Scientist: The surface this binder covers is a patch of helices and loops, rich in arginine, with exposed leucine and isoleucine side chains. It belongs to an N-acetyltransferase domain-containing protein from Actinomycetes.

The target sequence is: MSAMTWTVAPEPYDSPVAAALWRAYYTEVSDRWYLLHERRRTDPDELEREIAAHSGSELAPPTGQLLVARHEGEPAGCAGVRLLDATTAELTRVFVREELRGRGAAPLLVHAAEDAARALGAHQIILDTRSDLIEARTLYARLGYQEGEPHNDDTYADHWYRKTLTGPAAPPPGGAAPGPSRRVRR

The starting design, a 65-residue minibinder, is: NLEEELEKAKDVIAFAKAMIKELEQLFKDGEDTKDVREYYEKNKKRLKELEEEKEKYEKKIKENQ

Predicted structure:
Amino acid sequence: MSAMTWTVAPEPYDSPVAAALWRAYYTEVSDRWYLLHERRRTDPDELEREIAAHSGSELAPPTGQLLVARHEGEPAGCAGVRLLDATTAELTRVFVREELRGRGAAPLLVHAAEDAARALGAHQIILDTRSDLIEARTLYARLGYQEGEPHNDDTYADHWYRKTLTGPAAPPPGGAAPGPSRRVRR
Amino acid sequence: NLEEELEKAKDVIAFAKAMIKELEQLFKDGEDTKDVREYYEKNKKRLKELEEEKEKYEKKIKENQ
């Protein structure tokens, strides 16, 4: 095994590890929005309501998957994927803890999420993001995603990306029903 | 009140500095594209404006003491 010290593996969406990463991720993107637009951090009561409201249950088998990256055994980041229909998966919750960024974790997480999407039966993976998340947009372009037309009308989505997944098709998906509301970036 | 506004300004400044640090990492990774450069310059200008605003609050608080 490579001595890169990174591992990426499935994680239950409701594990203590997943919950901590979700909180860190949501707090960062929500605070970024409020700091950019209203010169404040997210109201604590709003933050707790939103974290609780988006448990991530759509990121679980049979129609989704949460993945966690570990650096020397310590949880460092995550990525989630879920089916939107029989052929399309959505990538969401791509996050790496700030102190561990720039070390290759994000590409590993995205590649693992693409593999999970193939296993779910998807031939395409899509995502949306905000304009201010320039580092994410740069990553997706580097990983072969193409910016295109909106696939949703999410108030906080500014850029929409797609990538055709190549390789052996997974068995026909049985759980291609759309999941609940996707993550919120106020 | 002025002290609350000063603390909010400090938070926004710290956030802007963290964003600039991330953008500088993108440059080190070879992602010095026009889009990244423009966003970086926008954030640098914003930081300067915020630091001037912080100084203004600090001056007003000192004058009220």

Colleague: All the structures and binding outcomes we discuss are computed predictions, not measurements.

Scientist: Binder V12, in helix 1, rests against target R39. What does V12Y do?

Colleague: It underperforms the start in silico. No reliable binding pose emerges, so I can only suggest that tyrosine is too bulky here.

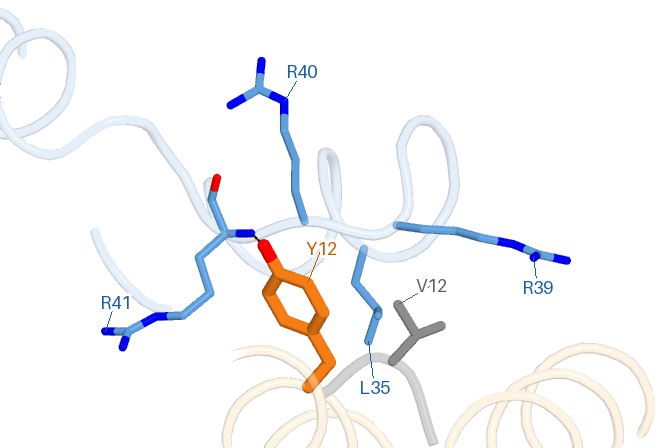
V12Y near target L35, R39, R40 and R41, with the old side chain gray, the new one orange and target residues blue. Dashes in these pictures mark polar contacts in a single prediction; a bond that most other predictions lack is treated as absent in the text.

Scientist: E31, in the binder's loop, touches target T138 and forms a salt bridge with R142. How about E31W?

Colleague: The candidate ties with the start in silico and is not kept. Its placement is uncertain, leaving it unclear whether tryptophan makes up for the lost charge.

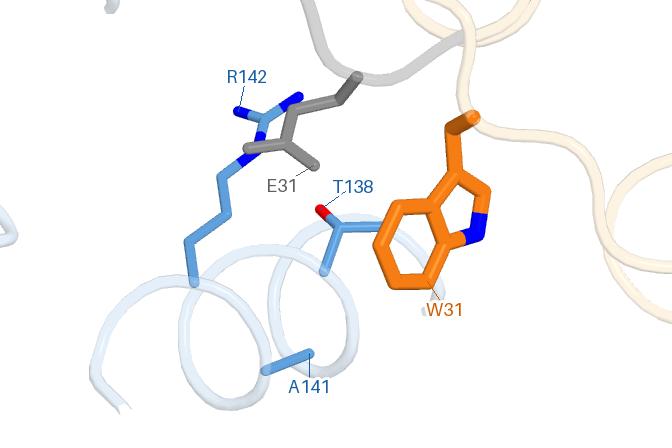
E31W beside target T138, A141 and R142.

Scientist: Y39, in binder helix 2, contacts target D132 and I134 and hydrogen-bonds to the D132 backbone. And Y39R?

Colleague: In silico it underperforms, with no dependable pose. Arginine probably cannot reproduce the ring's combination of packing and a well-placed hydrogen bond.

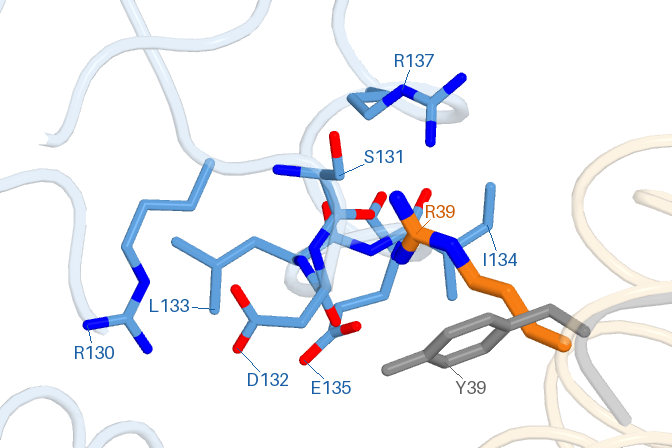
Y39R laid onto the starting pose, near target S131, D132, I134 and R137.

Scientist: Binder F15, in helix 1, lies against target R32, L35 and L36. What happens with F15E?

Colleague: This replacement underperforms the start in silico. Its geometry is unresolved, but burying a charge against leucines is likely to be costly.

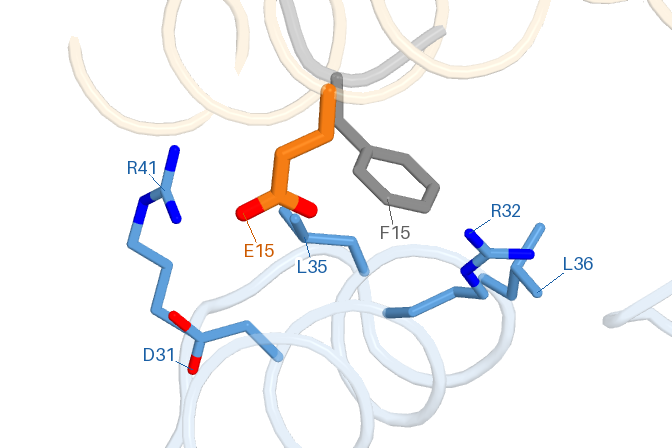
F15E laid onto the starting pose, near target R32, L35 and L36.

Scientist: On the same helix, D11 forms a salt bridge with target R41. How does D11Y fare?

Colleague: It underperforms in silico and cannot be placed reliably. Losing the charge pair is a plausible cause.

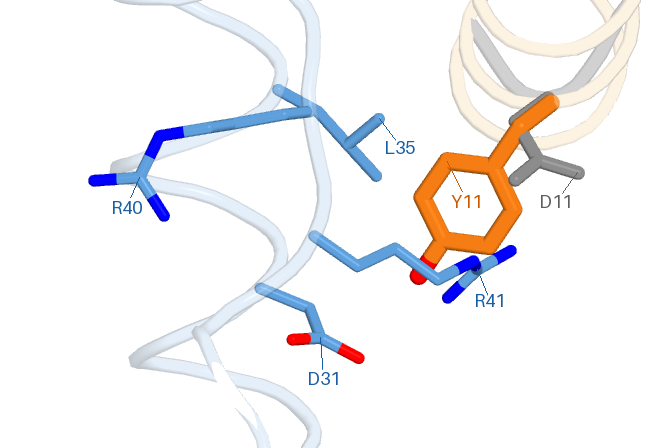
D11Y laid onto the starting pose, near target D31, L35, R40 and R41.

Scientist: Binder L26, late in helix 1, touches target E135. What about L26R?

Colleague: That candidate also underperforms in silico, without a trustworthy pose. Although arginine could in principle pair with glutamate, leucine's nonpolar packing may matter more.

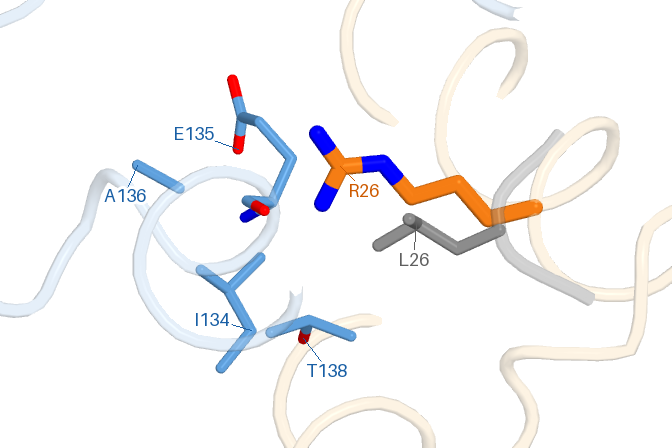
L26R laid onto the starting pose, near target I134, E135 and T138.

Scientist: Back at binder D11, the partner of target R41, what does D11R do?

Colleague: It underperforms in silico, so the start remains the best design so far. The pose is uncertain, but both replacements here remove the acid, and this one may also repel R41.

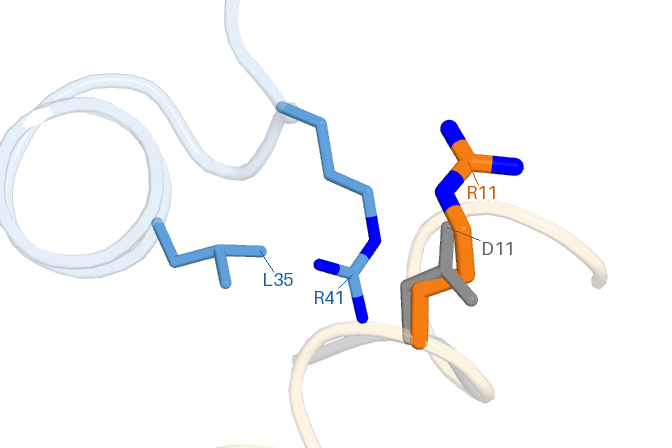
D11R laid onto the starting pose, near target L35 and R41.

Scientist: And F15L, replacing the binder ring that meets target R32, L35 and L36?

Colleague: It outperforms the start in silico and is carried forward. L15 contacts target D31, L35 and R41. Binder V12 moves from target R39 to R40, binder D11 and A16 gain packing against target R41 and L35 respectively, and binder E53 loses its salt bridge to target R39. Leucine may fit more easily while keeping the nonpolar character that glutamate lacks.

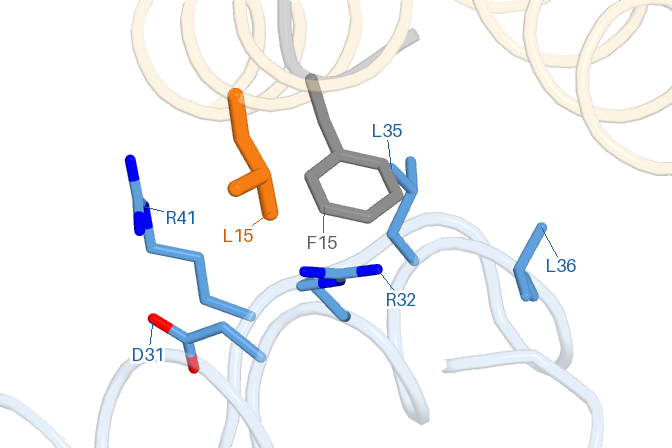
F15L among target D31, R32, L35, L36 and R41.

Scientist: In that design, D35 in binder helix 2 touches target I134 and pairs with R137. What comes of D35E?

Colleague: It matches the best design so far in silico and is set aside. Glutamate preserves both interactions, which probably explains the tie despite some contact changes elsewhere.

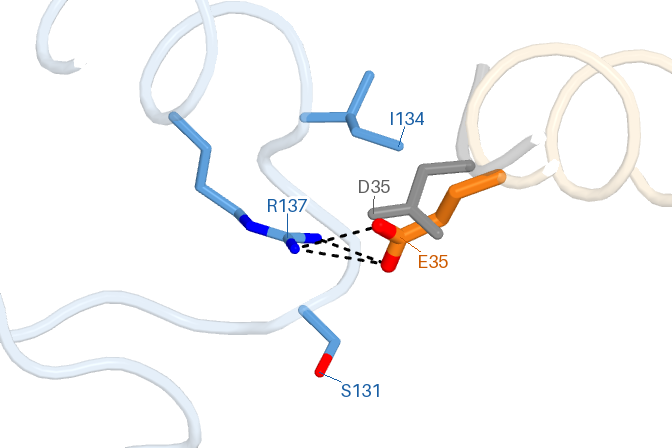
D35E near target S131, I134 and R137.

Scientist: What if that aspartate, beside target I134 and R137, becomes aromatic with D35F?

Colleague: Performance in silico is about the same, so D35 stays. The ring leans on both residues without the salt bridge, and the pose shifts. Packing may offset the lost attraction.

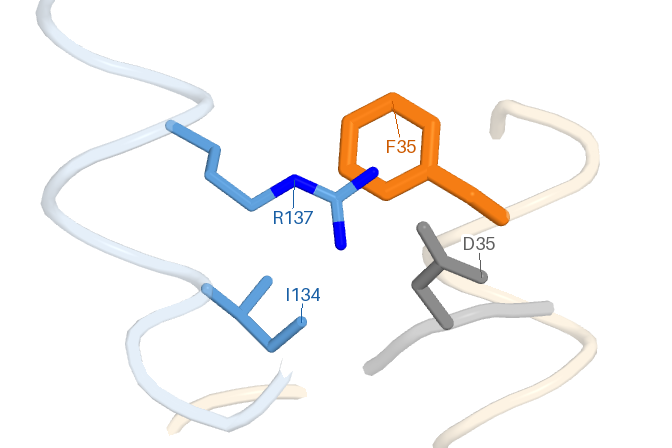
D35F beside target I134 and R137.

Scientist: Its binder neighbour V36 touches target I134. How does V36W compare?

Colleague: In silico, it outperforms the best design so far and joins F15L. W36 spans target I134, R137 and T138. The pose shifts: binder L15 trades target D31 for R32 and L36, binder V12 returns to target R39, and binder D11 loses its packing against target R41. D35F produces similar rearrangements without a gain, so the broad indole surface is the likelier explanation.

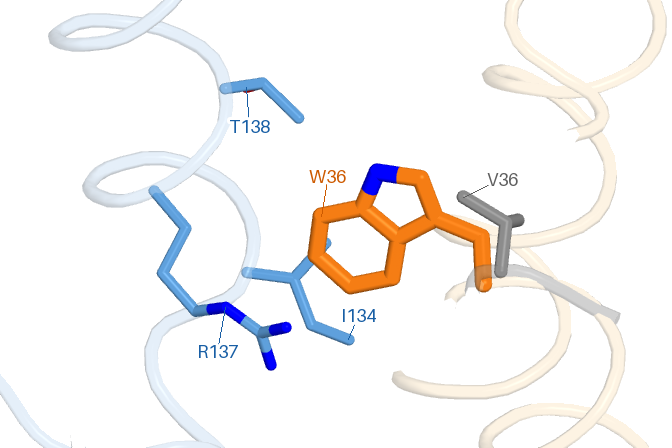
V36W with the old binder laid onto the new pose, beside target I134, R137 and T138.

Scientist: A18, in binder helix 1, has no consistent target contact. Does A18Q change anything?

Colleague: It comes out level in silico and is not retained. Glutamine only grazes target R32, apparently adding little, while binder Y39 loses contact with target S131.

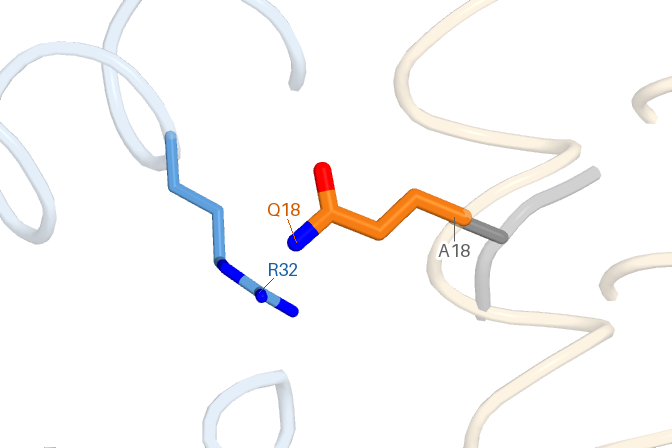
A18Q near target R32.

Scientist: A16, on the same helix, also lacks a steady target partner in this design. What about A16L?

Colleague: This candidate outperforms the best design so far by a wide margin in silico, and A16L is kept. L16 merely brushes target L36, and binder D29 gains a salt bridge to target R142. Those contacts hardly explain so large a gain. Leucine might help settle the binder's helices, but that is conjecture.

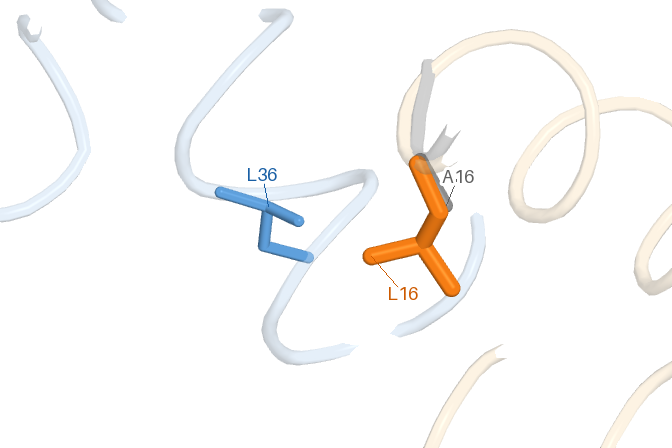
A16L near target L36.

Scientist: By now, binder D35 makes no lasting contact with the target. How does D35N do?

Colleague: It underperforms in silico and is dropped. Asparagine has no steady partner either, and binder E22 gains contact with target E135. The contacts do not explain the decline, and the earlier tie for D35F cautions against blaming charge alone.

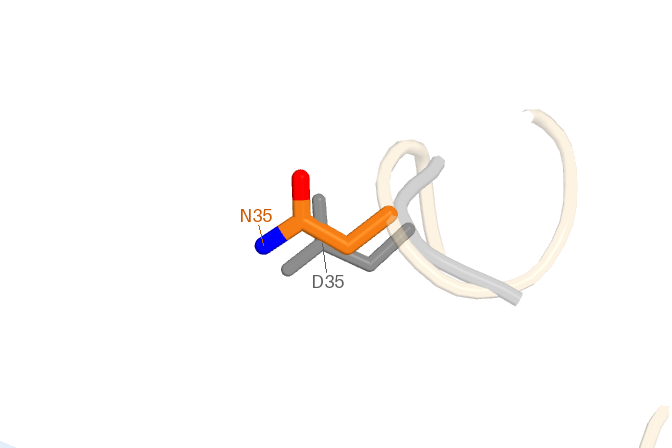
D35N, with no target residue close enough to be drawn.

Scientist: L50, in binder helix 2, just reaches target R39. And L50Y?

Colleague: The replacement underperforms in silico, so leucine stays. Yet tyrosine lies against R39 and hydrogen-bonds to it, and binder R46 no longer sits near that like charge. These seemingly helpful changes leave the outcome unexplained.

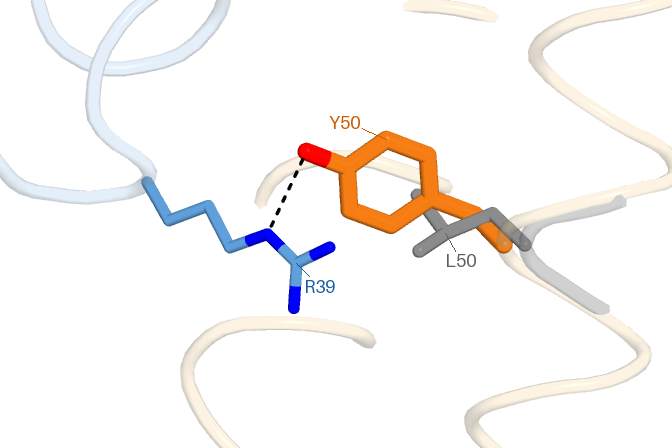
L50Y beside target R39.

Scientist: M19, in binder helix 1, nestles among target R32, L36, D132 and I134. What does M19S do?

Colleague: It underperforms the best design so far by a large margin in silico. Serine only skims target R32 and I134, and binder Y39 loses its hydrogen bond to the target D132 backbone. Methionine probably fills the centre of the interface, where serine would leave a gap.

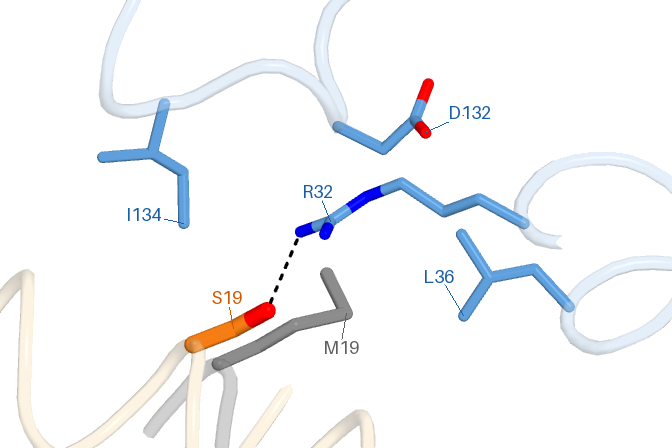
M19S among target R32, L36, D132 and I134.

Scientist: Which design is best overall?

Colleague: The one carrying F15L, A16L and V36W, which far outperforms the start in silico and has a confidently predicted interface.

Its sequence is: NLEEELEKAKDVIALLKAMIKELEQLFKDGEDTKDWREYYEKNKKRLKELEEEKEKYEKKIKENQ

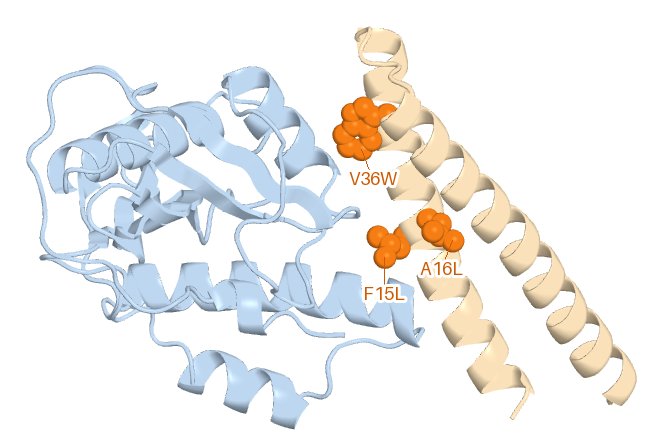
The whole final complex, with the target pale blue, the binder pale orange and the side chains from F15L, A16L and V36W as orange spheres.

Scientist: So what does this target want from a binder?

Colleague: The predictions favor a nonpolar centre: binder L15 against target L35 and L36, the long M19 reaching between target L36 and I134, and the broad W36 across target I134, R137 and T138. They also favor leucine at binder position 16, despite its slight contact, leucine at 26, and tyrosine at 39 with its bond to the target backbone. Around that centre, acids meet arginines: binder E22 pairs with target R32, binder D29 and E31 with target R142, and binder E53 with target R39, though not every pair appears essential.

In the designs where they are tried, the predictions argue against shrinking binder M19 to serine, putting glutamate at 15 or arginine at 26 or 39, and giving up the acid at 11. They also disfavor asparagine at 35 and tyrosine at 12 or 50, even though the last adds a hydrogen bond.